Mutating a Minibinder Against a DUF2442 Protein

The target is a DUF2442 domain-containing protein from Coriobacteriia, possibly a single domain of it, and the binder is an 84-residue miniprotein.

Target sequence: MEFEYVPAVVQAVAGPNKTVFAYFSDGKITQIDIKPKISRGGVFAALEDDSFFANALTVLNGTVAWDVSGHFDPSNCIDVDPYVVYEAPIAADPLVDAAA

Starting binder sequence: GSLLDFYSEEIAKRLAIRAIYFLSSVLGVDPRSLSVEGADVEGDIVYIYVSYGDDLYVVSLERLSDDLDDPDFVFRHRPRRVRR

Here is the predicted structure of the unmutated complex.
Amino acid sequence: MEFEYVPAVVQAVAGPNKTVFAYFSDGKITQIDIKPKISRGGVFAALEDDSFFANALTVLNGTVAWDVSGHFDPSNCIDVDPYVVYEAPIAADPLVDAAA
Amino acid sequence: GSLLDFYSEEIAKRLAIRAIYFLSSVLGVDPRSLSVEGADVEGDIVYIYVSYGDDLYVVSLERLSDDLDDPDFVFRHRPRRVRR
Repeated sequence: MEFEYVPAVVQAVAGPNKTVFAYFSDGKITQIDIKPKISRGGVFAALEDDSFFANALTVLNGTVAWDVSGHFDPSNCIDVDPYVVYEAPIAADPLVDAAA
Repeated sequence: GSLLDFYSEEIAKRLAIRAIYFLSSVLGVDPRSLSVEGADVEGDIVYIYVSYGDDLYVVSLERLSDDLDDPDFVFRHRPRRVRR
């Protein structure tokens, strides 16, 4: 089966209210709401902790991820389907508007 | 089988992309060098077969939701190389 290439996430920034700003290699920026995934539980339940949500956030597997091991292990992380992240609402760059 | 034997075209594309990016991360290779060869489903586990040159790998994902319009899948295991 052939698939359409989805640009990779190159940067992830924690936003308010359990959202994440994702920066894609094609220049698109989206803001994905993680609350629905947290509510479904399983591996995503750990994201309810505000400290973990903000501090473990990284990019792994070409997408928004949280580093569980502290060693950026692609096989030991919480990651989000990159297609779902790419299709989230388009957002302006939060870092351009942020105070230094 | 094929991901299209089990899922809609949209969901099959999403699973293929996830398997490709995951294996790309683990192997440290360009995702465009990887190709999805097929899939099998056992209960809530999707097995996706991905080739890299002469090597074949199996990537497994667990489905967390029965909602076929908005399924969540998660990785539970490292990719395994299989013999070709």

The site on the target includes an N-terminal loop (Phe3 to Ala8), a helical patch (Lys37, Arg40, Val43, Phe44), loops bearing Asn61 and Pro74, and a stretch from Asp79 to Tyr83. The binder meets it with its first helix and with loop residues from 64 to 78.

All structures and changes in binding described here are computed, not measured. Each mutant is built on and compared with the baseline, the best design up to that point.

1. L64A, in a binder loop, is predicted to be neutral. Leu64 rests against the target's Phe44, whereas alanine only grazes Val43, and the binder's Leu4 also loses touch with the target's Met1. A large side chain at 64 therefore seems dispensable in this design. The baseline keeps leucine.

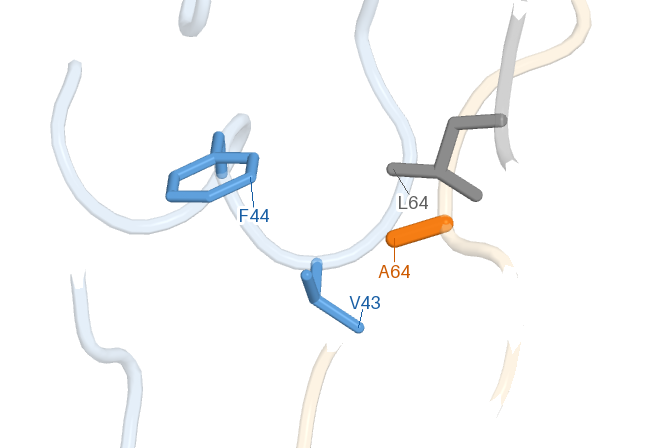
L64A beside target Val43 and Phe44, with the old side chain gray, the new one orange and target residues blue. Each close-up shows one of several predicted models, with close polar atoms joined by dashes; only those that persist from model to model count as bonds in the text.

2. R14E, in the first helix, makes predicted binding much weaker. Arg14 forms a salt bridge with the target's Asp81 and lies against Tyr83. The mutant cannot be placed on the target with confidence, probably because glutamate replaces an attraction to Asp81 with a repulsion. Arginine stays.

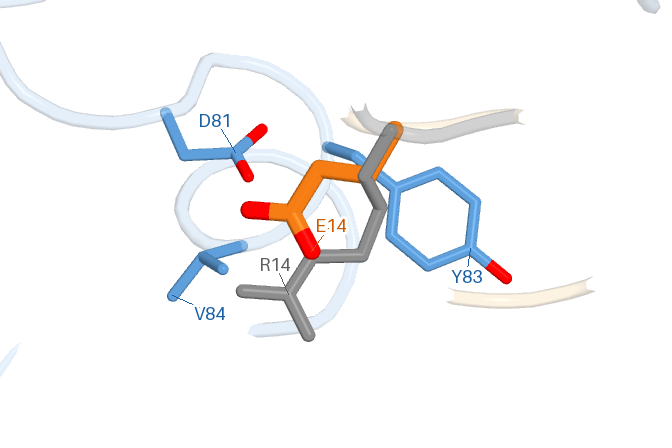
R14E laid onto the baseline pose, with target Asp81, Tyr83 and Val84.

3. With S25D, further along the helix, the modelled interface improves. Ser25 hydrogen-bonds to the target's Asn61 and touches Pro74. Aspartate keeps the proline contact and bonds to the backbone of Asn61, plausibly a good match because a carboxylate readily accepts a bond from a backbone amide. A new salt bridge between binder Asp67 and target Arg40 may also contribute. This mutant becomes the baseline.

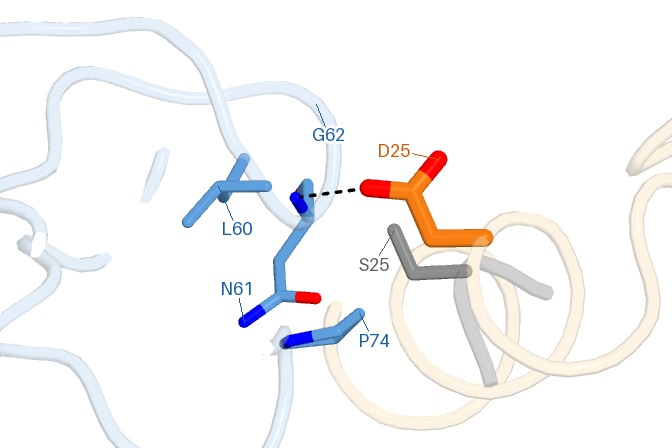
S25D with target Leu60, Asn61, Gly62 and Pro74.

4. F22I is predicted to be deleterious. From the helix, Phe22 spans the target's Asn61, Pro74 and Ser75, but isoleucine reaches only Asn61. Other contacts shift: binder Glu10 gains a hydrogen bond to target Tyr83, for example, while binder Lys13 loses a salt bridge to target Glu4. The broad ring apparently covers this surface better than a branched chain, and it is retained.

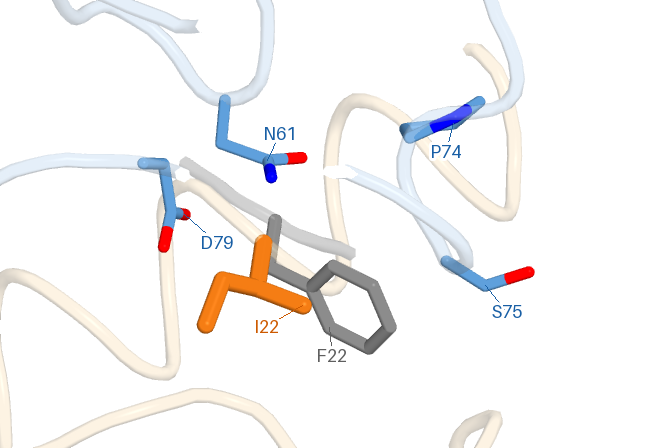
F22I with target Asn61, Pro74, Ser75 and Asp79.

5. P31M, in a binder loop, gives higher predicted affinity. Neither proline nor methionine makes lasting contact with the target. Elsewhere, binder Tyr21 gains contact with target Pro82, and the Lys13 salt bridge to target Glu4 disappears. These changes do not clearly explain the gain, which may be indirect. Met31 is carried forward.

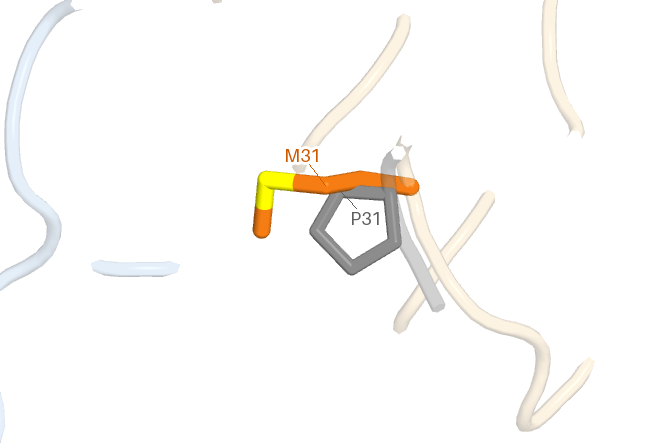
P31M, with no target residue near enough to be drawn.

6. Predicted binding is weaker with F75L. The loop residue Phe75 sits against the target's Asn61 and Asp79, while leucine merely brushes these and Pro74. Binder Tyr21 also loses target Ala8 and Gly62, although binder Asp72 and Val74 gain contacts on the helical patch. Leucine is hydrophobic too, so the ring's size or shape probably matters. Phe75 remains.

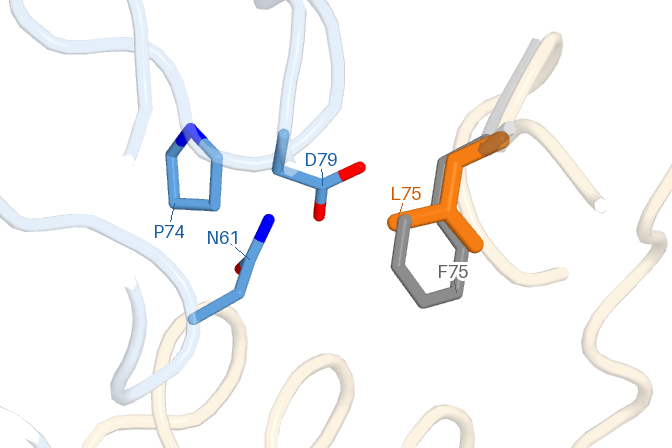
F75L with target Asn61, Pro74 and Asp79.

7. F75K, at the same position, is predicted to be strongly deleterious. The ring's contacts with target Asn61 and Asp79 give way to a model with no reliable binding arrangement. Lysine could in principle pair with Asp79, but a flexible, charged chain appears to be a poor substitute for a flat nonpolar surface. The baseline is unchanged.

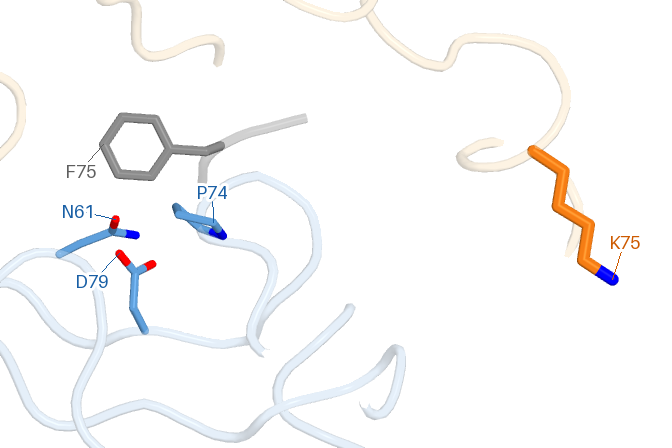
F75K laid onto the baseline pose, with target Asn61, Pro74 and Asp79.

8. With F22T, the modelled interface deteriorates sharply. Like isoleucine, threonine keeps the target's Asn61 but loses Pro74 and Ser75. In addition, binder Tyr21 parts from target Ala8, and binder Phe75 from target Asp79. Threonine is smaller and more polar than isoleucine, which may explain its larger penalty. Phenylalanine is kept.

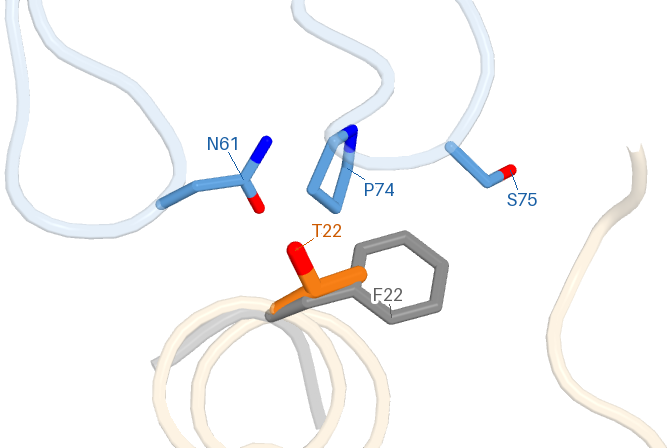
F22T with target Asn61, Pro74 and Ser75.

9. D25I lowers predicted affinity greatly. Isoleucine still touches the target's Pro74, but its hydrocarbon side chain cannot reproduce the hydrogen bond from Asp25 to the Asn61 backbone. Binder Tyr21 also loses target Ala8 and Asn61. Nonpolar contact alone seems insufficient here, and Asp25 stays.

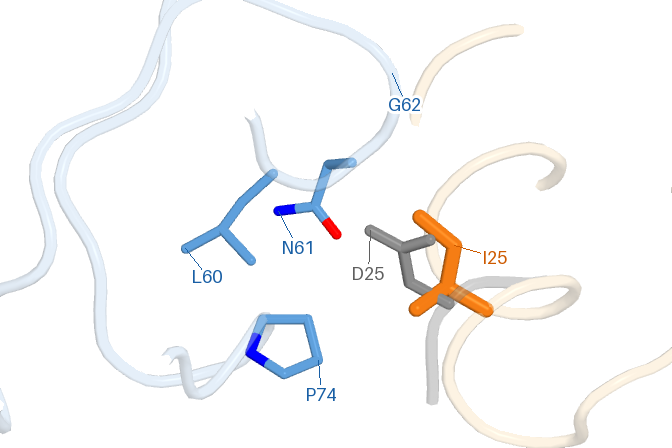
D25I with target Leu60, Asn61, Gly62 and Pro74.

10. R14E, now made in the baseline carrying Asp25 and Met31, again gives far weaker predicted binding. Arginine still pairs with the target's Asp81 and contacts Tyr83, and the mutant again has no trustworthy placement. The intervening gains evidently cannot offset this charge reversal, so it is discarded.

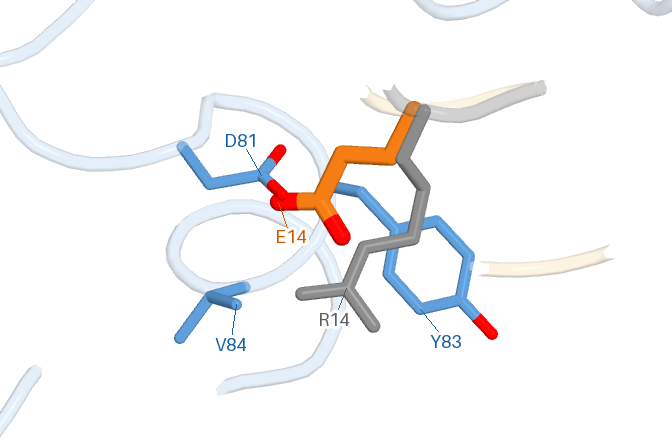
R14E laid onto the updated baseline's pose, with target Asp81, Tyr83 and Val84.

11. D25N and P71L together are predicted to be highly deleterious. Asn25 preserves the bond to the target's Asn61 backbone and the contact with Pro74, and loop position 71 has no steady contact before or after. However, binder Tyr21 loses target Asn61, and binder Asp70 loses its backbone hydrogen bond to target Arg40. The cause could be the missing charge at 25, a loop loosened by removing proline, or both. Neither mutation is kept.

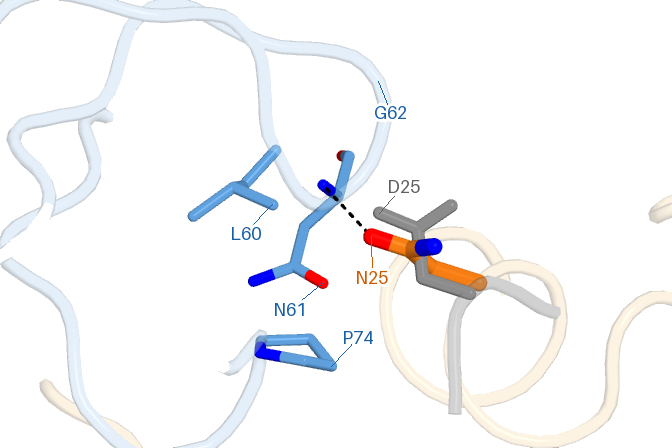
D25N with target Leu60, Asn61, Gly62 and Pro74.

12. V26F, in the first helix, results in lower predicted affinity. Valine and phenylalanine both touch the target's Pro74, so the larger residue finds no new partner, while binder Tyr21 loses target Asn61. The added bulk may disturb how the helix sits. Valine remains in the baseline.

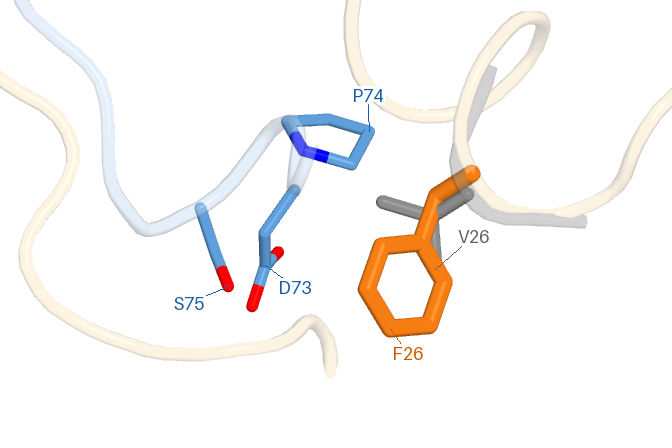
V26F with target Asp73, Pro74 and Ser75.

13. The modelled interface deteriorates severely with I17R. The helix residue Ile17 leans on the target's Phe3, whereas arginine touches Val6 instead and forms no salt bridge. Both target residues are hydrophobic, so the likely cost is an unpaired charge on a nonpolar surface. Ile17 is retained.

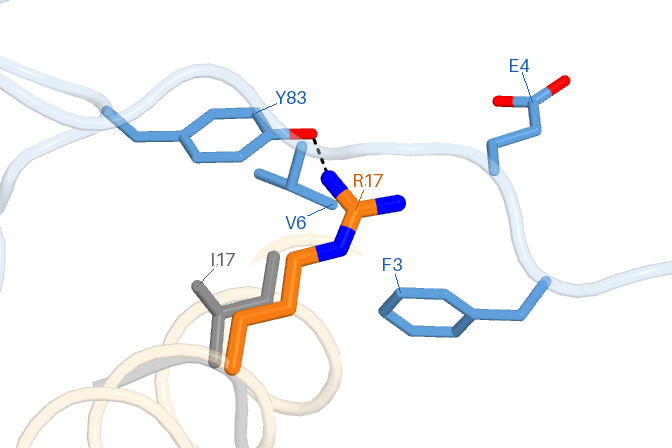
I17R with target Phe3, Glu4, Val6 and Tyr83.

14. Combining K13E and D70E makes predicted binding much weaker. In the helix, Lys13 only skims the target's Met1 and Glu2, but Glu13 brings a negative charge close to Glu4. In the loop, Glu70 keeps the salt bridge and backbone hydrogen bond that Asp70 makes with target Arg40. Binder Tyr21 loses target Ala8, Asn61 and Gly62. Repulsion at 13 is a plausible cause, but neither mutation is tested alone. Both are dropped.

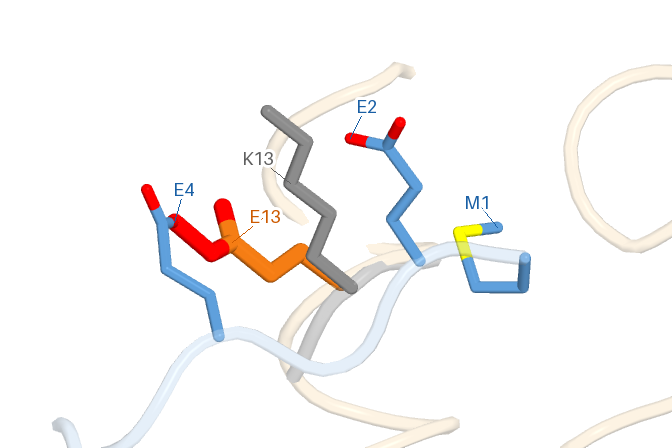
K13E with target Met1, Glu2 and Glu4.

15. V26I and L64I together are predicted to be beneficial. Ile26 maintains valine's contact with the target's Pro74. Leu64 touches only target Val43 in this baseline, whereas Ile64 reaches Phe44 as well. Each may fit its hydrophobic partner more snugly, though the credit cannot be divided, and alanine at 64 was neutral earlier. The double mutant becomes the baseline.

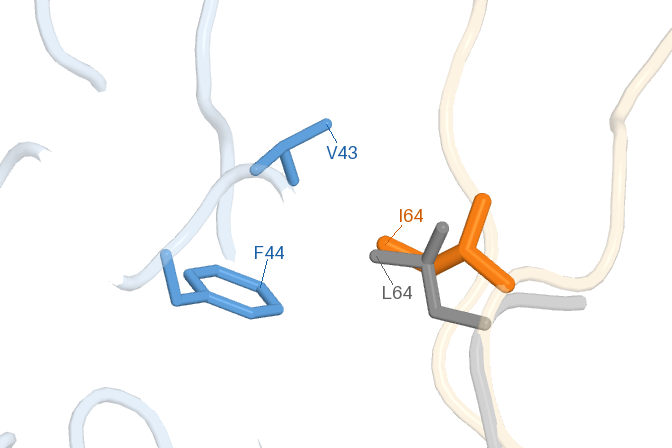
L64I with target Val43 and Phe44.

16. Predicted affinity is far lower with F75A. Alanine removes the ring that lies against the target's Asn61 and Asp79, and no dependable complex emerges. Together with the leucine and lysine mutants, this suggests that the position needs a large, flat, nonpolar side chain. Phe75 stays.

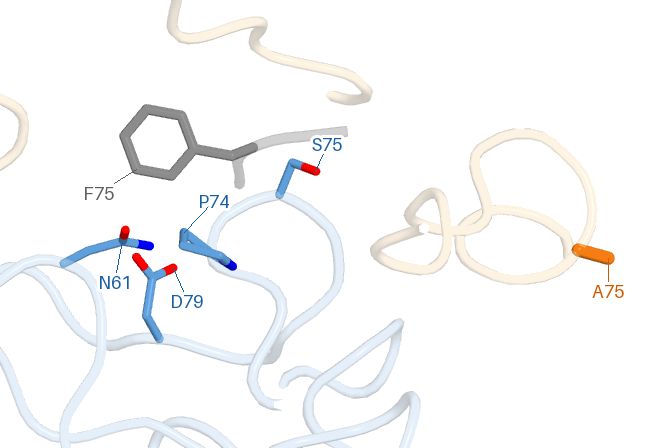
F75A laid onto the baseline pose, with target Asn61, Pro74, Ser75 and Asp79.

17. V74Y, in the same binder loop, is predicted to be strongly deleterious. Val74 makes only glancing contact with the target's Val43, yet the tyrosine mutant cannot be confidently positioned. So slight a contact does not explain the loss; the large ring may crowd the interface or distort the loop. Valine is kept.

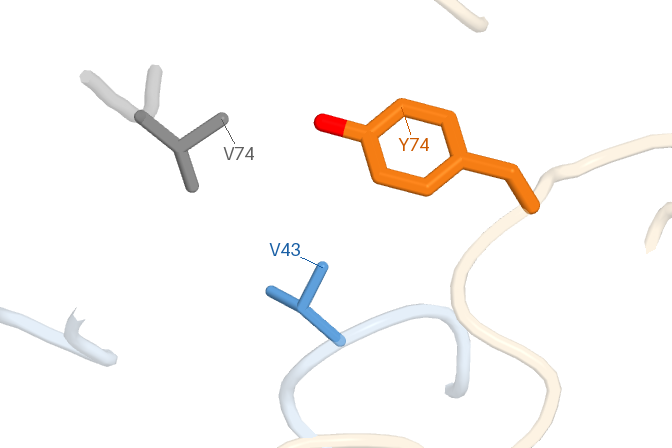
V74Y laid onto the baseline pose, with target Val43.

The best design overall is mutant 15, which carries S25D, V26I, P31M and L64I. Its predicted binding is much stronger than that of the starting binder, and its interface is modelled with confidence.

Final binder sequence: GSLLDFYSEEIAKRLAIRAIYFLSDILGVDMRSLSVEGADVEGDIVYIYVSYGDDLYVVSLERISDDLDDPDFVFRHRPRRVRR

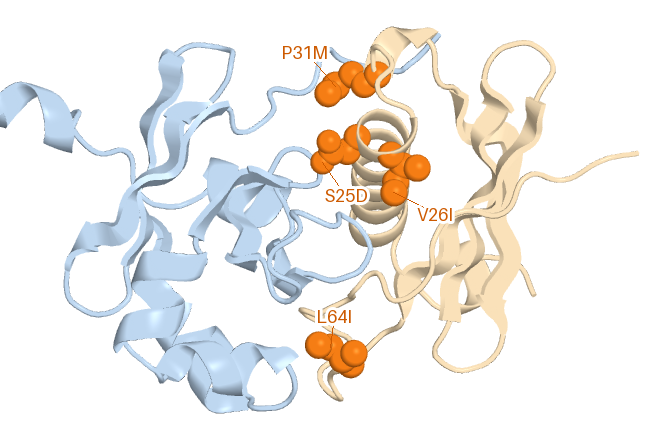
The final complex, with the target pale blue, the binder pale orange and side chains that differ from the start shown as orange spheres.

For this target, the predictions favor a binder with aromatic rings at 22 and 75, both meeting the target's Asn61, with Phe22 extending to Pro74 and Ser75 and Phe75 to Asp79. They favor a positive Arg14 opposite target Asp81, a hydrophobic Ile17 against the N-terminal loop, and Asp25 bonded to the Asn61 backbone. Isoleucines at 26 and 64 are favored as a pair, facing target Pro74 and the Val43 and Phe44 patch respectively. Met31 is favored without any clear structural reason.

Other binder residues support the modelled interface but were not mutated on their own. Arg18 and Arg78 pair with the target's Asp79 and Asp73, Asp70 and Asp72 with Arg40, and Asp72 with Lys37 as well. Tyr21 hydrogen-bonds to the backbone of target Val6 and Pro7, and many of the weaker mutants lose some of its other contacts.

The predictions argue against a negative charge at 14 and possibly at 13, a positive charge at 17 or 75, smaller nonaromatic residues at 22 or 75, a purely nonpolar side chain at 25, and bulky rings at 26 or 74.